Changing a nanobody against a bacterial GGDEF domain-containing protein

Target: MALSRFPAYLTLMRRGEDPQCAYTCDQEPVALPETLRPSQRDRLSGVATRQALLERLEAIGELAPAASLSFVVVRVEGVALVNRMCGPDQGDEMLKAVAGLITKYTRATDMVGRLSGASFGIILQGAGPTGAAAAAARLSHHLGQLYSEGTRVDARVTVASGRGINADVLPAAATGALDDCG

Starting nanobody, numbered sequentially along the chain: QVQLQESGGGLVQAGGSLRLSCAASGRTFSTKTMGWFRKAPGKEREFVAAITLSGGRTYYADSVKGRFAFSRDNAKNTVYLQMNSLKPEDTAVYYCVANGLGNLITVDADVYDYWGQGTQVTVSS

A model of the two together, with the target as the first chain:
């Protein structure tokens, strides 16, 4: 189901592109600390905690309310089933692999965090709808070729785009779009 | 860091067999999915096979399924690709690969972080 792995939001390319960056940013990101403290890291995946991710969104909303901002949600389906069938270590391995791949295909200035047991959020600071859709599409492509225990990993990717003033609602909007991809 | 060294390539007649080996250095061998890709002149790198750490599950490209068998020997940090019923279209440089994504496999060559130098396999008609 190729369409179910790409968000319902359609983003048009604004302009310019870098082969290693699947999207073009129309503004420079807000300069925030690059290094997360240990308390801000998820123990399983090493990416940001949900709280750290939300605090970054709040800061962007305060410092750059007019700037372009996008939020990507990646939800890994079937983790609970894998935990029941194969043991909790296998679901954990799946989540670690997905987090590593997300980190590999996002910029250092992007922020990746774990939203829930099976979901990740990505802050694309300075990215409008076109750039964010390109980033989501590249992630969906690489994630869609992963296999765990003989079965293709089902990782669904959605995007919500807005501005810094919208930062507090973007995670919920992107999460709600997952249900529509279906 | 993982270093991968292939061996066992060579010239073989169509219908013949050849066994490739890939020795991996470093303690991370036991935590990585291993695979084989091949590159023929004028073609893109093609997925051949992968073997996962957990469960020992193997995956094969349709073009080699039933003819190739992938195995691993954890005591020697080595994986093997047994290639039977070889065809001229199997002629390629074969690369041993590993990824840092744990137990998952991928057919996407771009995701594999570690590549060997490659070993030539030539199947004459």
């Amino acid at each position: 189901m190729a369409l179910s792995r790409f968000p319902a939001y359609l983003t048009l390319m604004r302009r310019g592109e870098d082969p290693q960056c699947a999207y073009t940013c129309d503004q420079e990101p807000v300069a925030l600390p690059e290094t997360l403290r240990p308390s801000q890291r998820d123990r399983l995946s090493g990416v940001a905690t949900r709280q750290a991710l939300l605090e970054r969104l709040e800061a962007i909303g305060e410092l750059a309310p007019a700037a372009s901002l996008s939020f990507v949600v990646v939800r890994v389906e079937g983790v609970a089933l894998v935990n029941r069938m194969c043991g909790p270590d296998q679901g954990d391995e799946m989540l670690k692999a997905v987090a590593g791949l997300i980190t590999k295909y996002t910029r250092a200035t992007d922020m990746v965090g774990r939203l829930s047991g099976a979901s990740f959020g990505i802050i694309l600071q300075g990215a409008g709808p076109t750039g964010a859709a390109a980033a989501a599409a590249r992630l969906s492509h690489h994630l869609g070729q992963l296999y765990s225990e003989g079965t293709r990993v089902d990782a669904r990717v959605t995007v919500a785009s807005g501005r810094g003033i919208n930062a507090d609602v973007l995670p919920a909007a992107a999460t709600g779009a997952l249900d529509d991809c279906g | 860091q993982v270093q991968l060294q292939e061996s066992g390539g060579g010239l073989v007649q169509a219908g013949g067999s050849l066994r490739l080996s890939c020795a991996a250095s470093g303690r991370t061998f036991s935590t990585k999915t291993m695979g084989w890709f091949r590159k023929a002149p004028g073609k893109e790198r093609e997925f051949v096979a992968a073997i996962t750490l957990s469960g020992g599950r193997t995956y094969y490209a349709d073009s080699v399924k039933g003819r190739f068998a992938f195995s691993r020997d954890n005591a020697k940090n080595t994986v093997y690709l047994q290639m039977n019923s070889l065809k001229p279209e199997d002629t390629a440089v074969y690369y041993c690969v590993a990824n840092g994504l744990g137990n998952l496999i991928t057919v996407d060559a771009d995701v594999y972080d570690y590549w060997g130098q490659g070993t030539q396999v030539t199947v004459s008609s």

All structures and binding outcomes here are computed predictions, not measurements.

Problem: With the starting nanobody as the baseline, what follows from changing its CDR3 aspartate 108 to serine?

Solution: It is predicted to bind worse. Asp108 hydrogen-bonds to target His142 and rests against target Gln145. The variant cannot be placed reliably, perhaps because serine is shorter and uncharged.

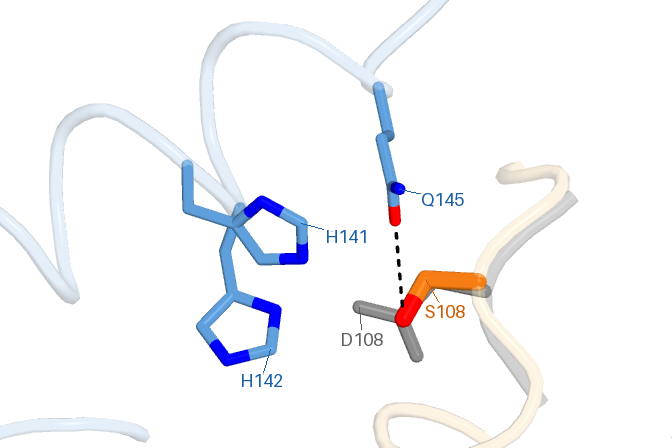
Aspartate 108 to serine near target His141, His142 and Gln145, with the old side chain gray, the new orange and target residues blue. Throughout, dashed lines are the polar contacts of just the one model drawn; the discussion ignores those that don't recur across predictions.

Problem: What about CDR3 aspartate 113 to leucine?

Solution: The variant is predicted to bind more weakly. Asp113 forms a salt bridge with target Lys104, which leucine cannot do. That loss may explain why its position on the target is uncertain.

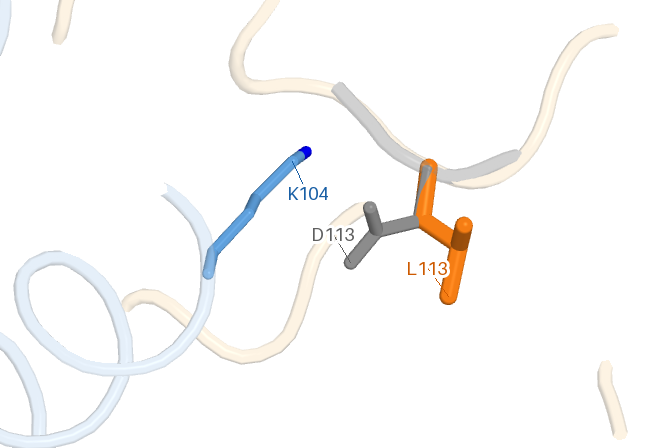
Aspartate 113 to leucine near target Lys104, overlaid on the earlier pose.

Problem: How does the nanobody fare with serine 54 to glutamate, isoleucine 105 to tyrosine and aspartate 113 to phenylalanine?

Solution: It is predicted to bind worse. Ser54 in CDR2 has no lasting contact, Ile105 in CDR3 pairs backbones with target Tyr147, and Asp113 supplies the salt bridge. No trustworthy complex emerges, and the blame cannot be divided.

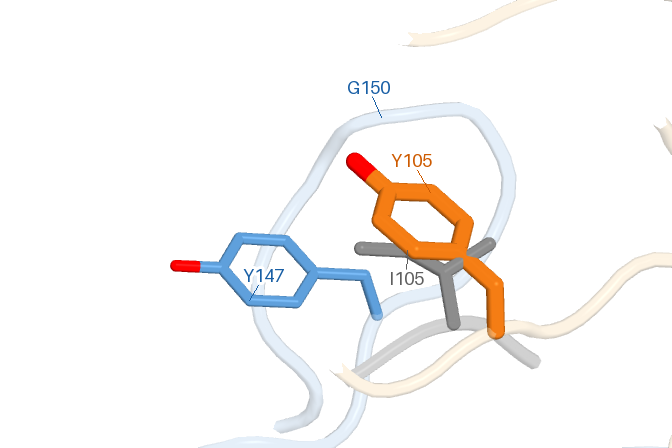
Isoleucine 105 to tyrosine near target Tyr147 and Gly150.

Problem: What does CDR3 asparagine 103 to tyrosine do?

Solution: This nanobody is predicted to bind more weakly. Asn103 only grazes target Glu93, so lost contacts explain little. The variant's placement is unclear; the ring may be too bulky here.

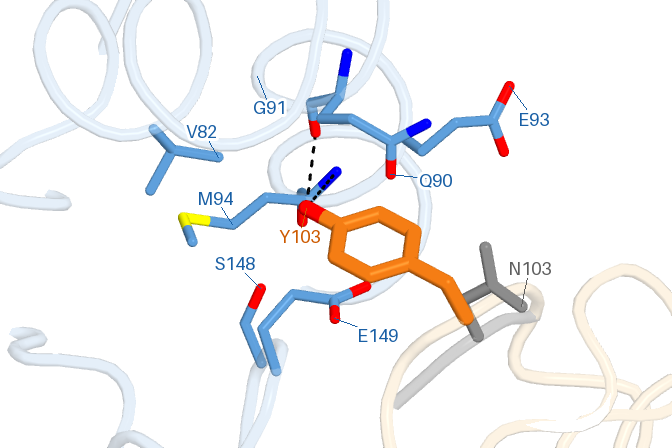
Asparagine 103 to tyrosine near target Gln90, Glu93 and Met94.

Problem: And CDR3 leucine 104 to proline?

Solution: The result is predicted to bind worse. Leu104 nestles against target Glu93, Ala97, Tyr147 and Ser148. Proline has less reach and constrains the backbone, either of which could explain the lack of a dependable pose.

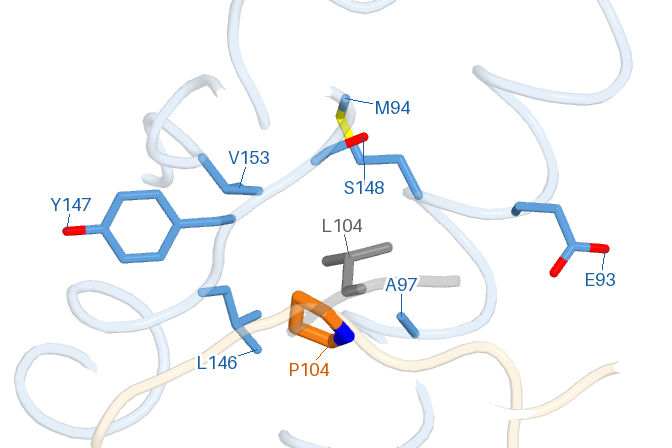
Leucine 104 to proline near target Glu93, Ala97 and Tyr147, overlaid on the earlier pose.

Problem: What comes of arginine 57 to serine, asparagine 103 to serine and valine 111 to isoleucine?

Solution: Together they yield a nanobody predicted to bind more weakly. Arg57 in CDR2 touches target Glu149, Asn103 brushes target Glu93, and the backbone of Val111 in CDR3 hydrogen-bonds to target Lys104. The variant has no reliable placement, leaving the cause unresolved.

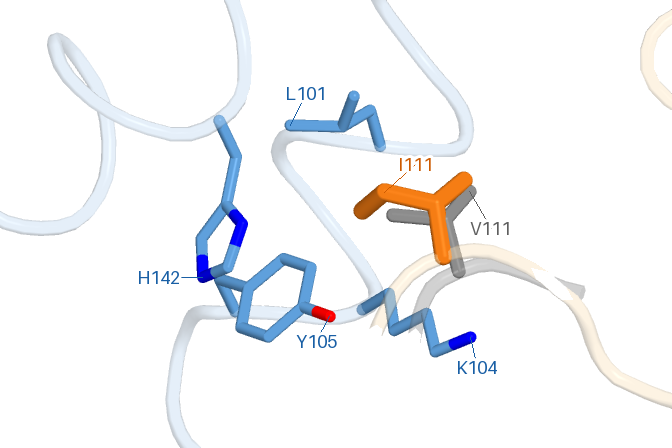
Valine 111 to isoleucine near target Leu101, Lys104, Tyr105 and His142.

Problem: What is the effect of glycine 55 to serine, valine 107 to threonine and aspartate 110 to glutamate?

Solution: The variant is predicted to bind more tightly and becomes the baseline. In CDR3, Val107 merely rests on target Gln145, whereas the similarly shaped but polar Thr107 hydrogen-bonds to it, pairs with its backbone and touches target Tyr147. Glu110 keeps the backbone bond to target Tyr105 and also reaches target His142. CDR2 position 55 makes no lasting contact either way. The new CDR3 contacts probably help, though no change is isolated.

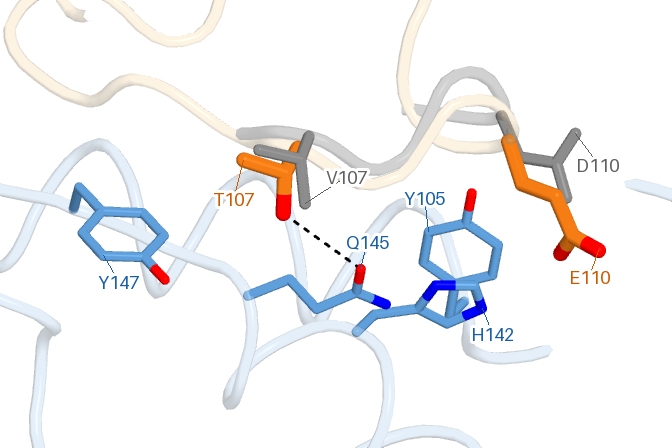
Valine 107 to threonine and aspartate 110 to glutamate near target Tyr105, His142, Gln145 and Tyr147.

Problem: How does isoleucine 105 to leucine compare with this baseline?

Solution: It is predicted to bind far worse. Ile105 pairs backbones with target Tyr147, which leucine could in principle also do, yet the variant finds no convincing pose. Isoleucine's branching near the backbone may favor the extended shape that pairing needs.

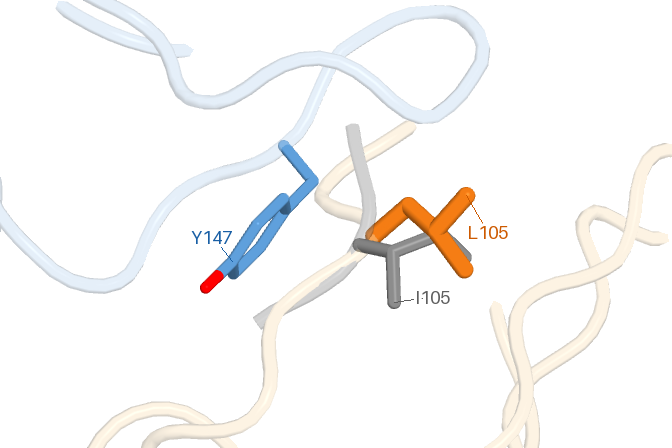
Isoleucine 105 to leucine near target Tyr147, overlaid on the earlier pose.

Problem: What happens with tyrosine 59 to phenylalanine, asparagine 103 to aspartate and valine 111 to isoleucine?

Solution: The combination is predicted to bind much more weakly. In the baseline, CDR2 Tyr59 lies against target Tyr147 and Gly150, Asn103 hydrogen-bonds to target Gln90 beside Glu93, and Val111 touches target Leu101 and Tyr105. The variant's placement is uncertain. Repulsion between Asp103 and target Glu93 is one possible cause.

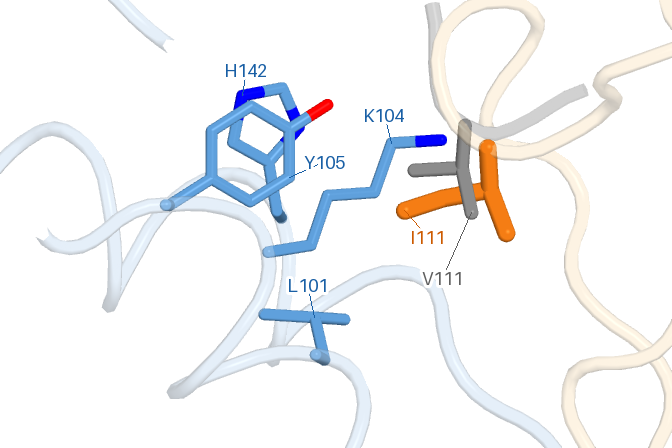
Valine 111 to isoleucine near target Leu101, Lys104, Tyr105 and His142.

Problem: What does tyrosine 59 to methionine do?

Solution: The nanobody is predicted to bind better, making this the baseline. Flexible Met59 keeps the contact with target Tyr147 but leaves target Gly150. Binder Leu104 gains contacts with target Glu93 and Met94, while hydrogen bonds elsewhere are traded or lost. The contacts do not clearly explain the gain.

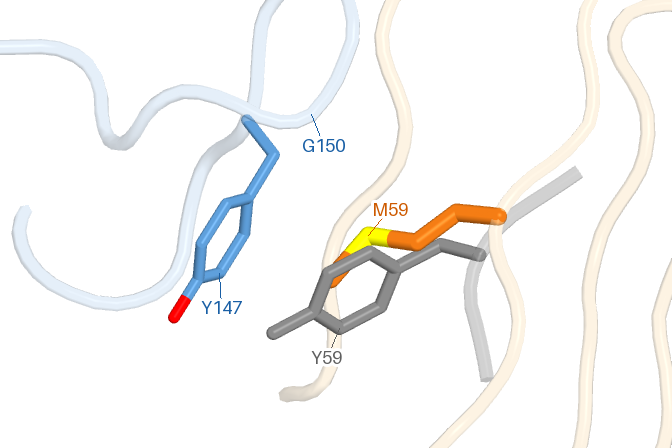
Tyrosine 59 to methionine near target Tyr147 and Gly150.

Problem: What about threonine 107 to lysine, glutamate 110 to threonine and aspartate 113 to phenylalanine?

Solution: This variant is predicted to bind far worse. The original residues engage target Gln145 and Tyr147, Tyr105 and His142, and Lys104, respectively. No reliable complex results. Removing acids and adding a base plausibly suits this lysine- and histidine-bearing surface poorly.

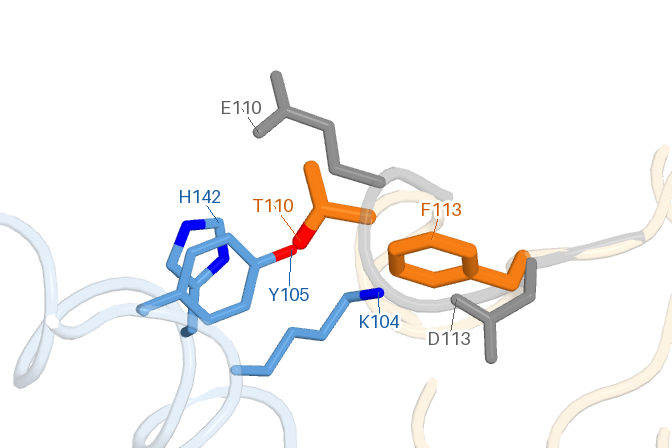
Aspartate 113 to phenylalanine and glutamate 110 to threonine near target Lys104, Tyr105 and His142, overlaid on the earlier pose.

Problem: How does CDR3 glycine 102 to histidine fare?

Solution: It is predicted to bind more tightly and is carried forward. Gly102 scarcely meets target Glu93, whereas the histidine ring lies against target Ala97, Leu101 and Leu146. It probably covers a nonpolar patch that glycine leaves open.

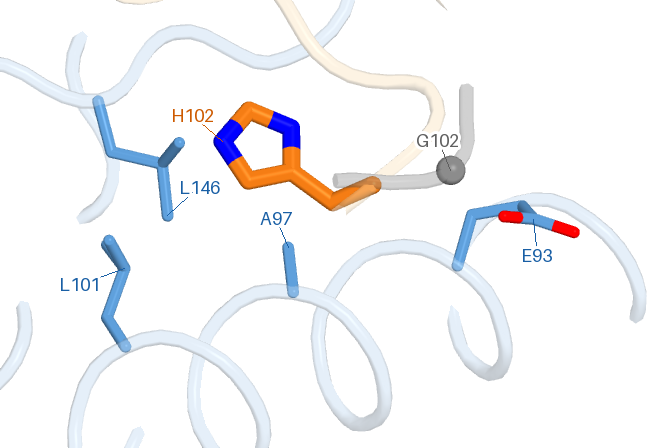
Glycine 102 to histidine near target Glu93, Ala97, Leu101 and Leu146.

Problem: What follows from arginine 57 to serine, threonine 106 to glutamine and valine 111 to aspartate?

Solution: The nanobody is predicted to bind better, and all three changes join the baseline. Ser57 replaces a salt bridge to target Glu149 with a hydrogen bond, and Ser55 bonds there too. Gln106 in CDR3 trades a bond to target Gln145's backbone for contact with target Leu146. Asp111 keeps valine's contact with target Leu101 and adds hydrogen bonds to target Tyr105 and His142. Binder Lys32 in CDR1 gains a salt bridge with target Glu93, though it sits near the like-charged target Lys96. The richer polar network may help, but the credit cannot be assigned.

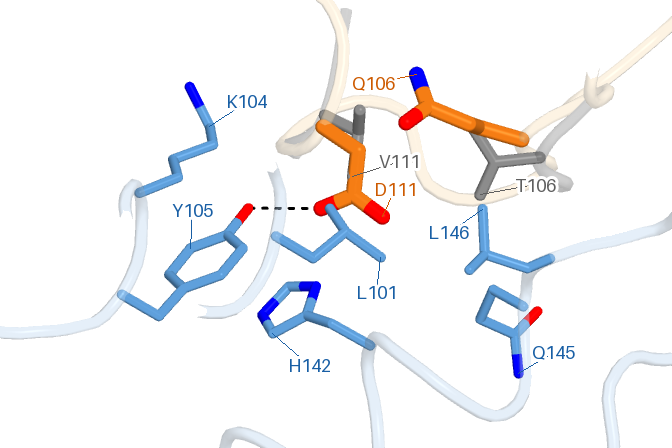
Valine 111 to aspartate and threonine 106 to glutamine near target Tyr105, His142, Gln145 and Leu146.

Problem: What does glutamate 110 to aspartate do?

Solution: The variant is predicted to bind about equally well, and the baseline stays. Shorter Asp110 keeps the backbone bond to target Tyr105 but loses a salt bridge with target Arg138 and contact with target His142. Those side-chain contacts apparently add little here.

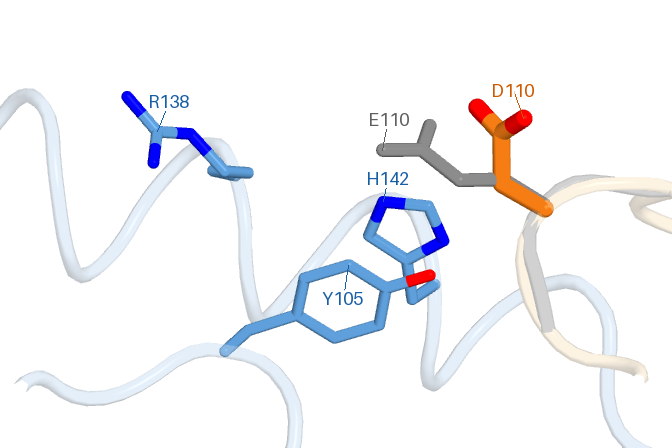
Glutamate 110 to aspartate near target Tyr105, Arg138 and His142.

Problem: What comes of serine 57 to glycine, histidine 102 to arginine and aspartate 113 to glutamate?

Solution: The result is predicted to bind far more weakly, in a different pose. Position 57 leaves target Glu149 for Asp168. Arg102 abandons target Ala97 and forms salt bridges with target Glu55 and Glu58, while Glu113 no longer engages target Lys104. The new salt bridges apparently cannot make up for the original interface.

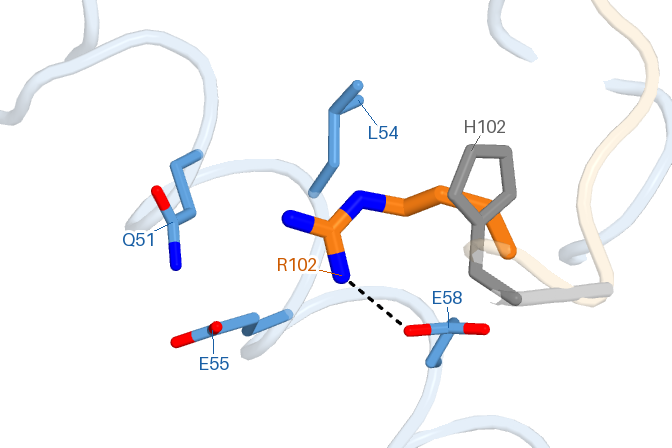
Histidine 102 to arginine near target Leu54, Glu55 and Glu58, with the old binder overlaid on the new pose.

Problem: How about histidine 102 to phenylalanine, glutamine 106 to threonine and aspartate 108 to serine?

Solution: This nanobody is predicted to bind much worse. Phe102 extends histidine's contact with target Ala97 to Leu101 and Leu146, but Thr106 only skims target Leu146. Ser108 keeps the hydrogen bond to target His142 and loses that to His141. Binder Lys32 and Ser55 also lose their bonds. Ser108 is a suspect, given the first trial, but is not isolated here.

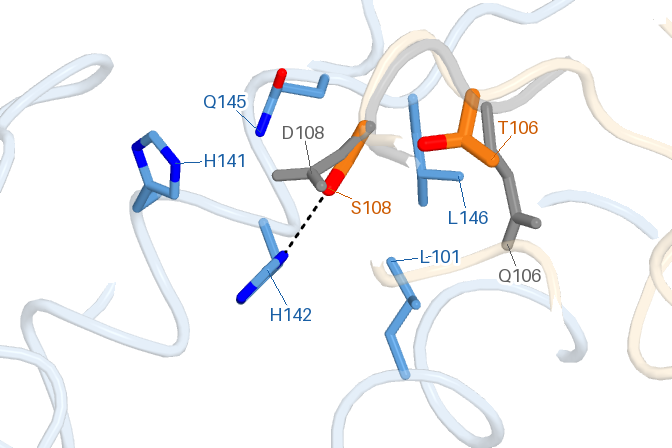
Aspartate 108 to serine and glutamine 106 to threonine near target His141, His142, Gln145 and Leu146.

The best design is the baseline from the thirteenth trial, predicted to bind far more tightly than the start. It carries Ser55, Ser57, Met59, His102, Gln106, Thr107, Glu110 and Asp111.

Final nanobody: QVQLQESGGGLVQAGGSLRLSCAASGRTFSTKTMGWFRKAPGKEREFVAAITLSSGSTMYADSVKGRFAFSRDNAKNTVYLQMNSLKPEDTAVYYCVANGLHNLIQTDAEDYDYWGQGTQVTVSS

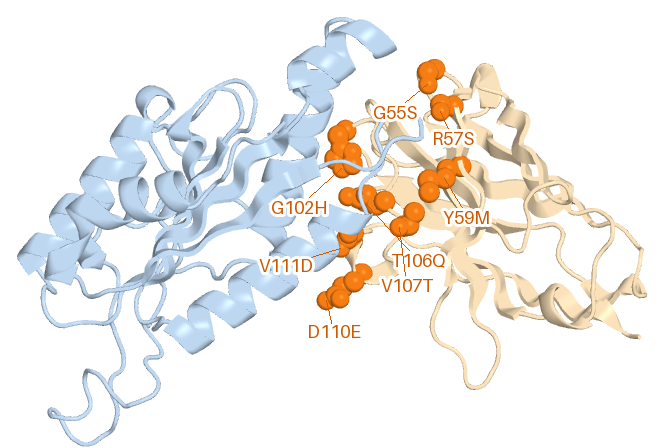
The final complex, with the target pale blue, the binder pale orange and side chains that differ from the start as orange spheres.

The predictions favor an interface carried by CDR3. Binder Ile105 and Thr107, both branched near the backbone, pair with the backbone of target Tyr147 and Gln145. Binder Leu104 and His102 cover the surface around target Ala97, with small, neutral Asn103 beside target Glu93. Aspartates at binder positions 108, 111 and 113 suit target His141, His142, Tyr105 and Lys104, while position 110 accepts either acid. In CDR2, the favored design sets Met59 against target Tyr147 and serines against target Glu149.

The predictions argue against removing the acid at binder position 108 or 113, and against tyrosine at 103, proline at 104 or even leucine at 105.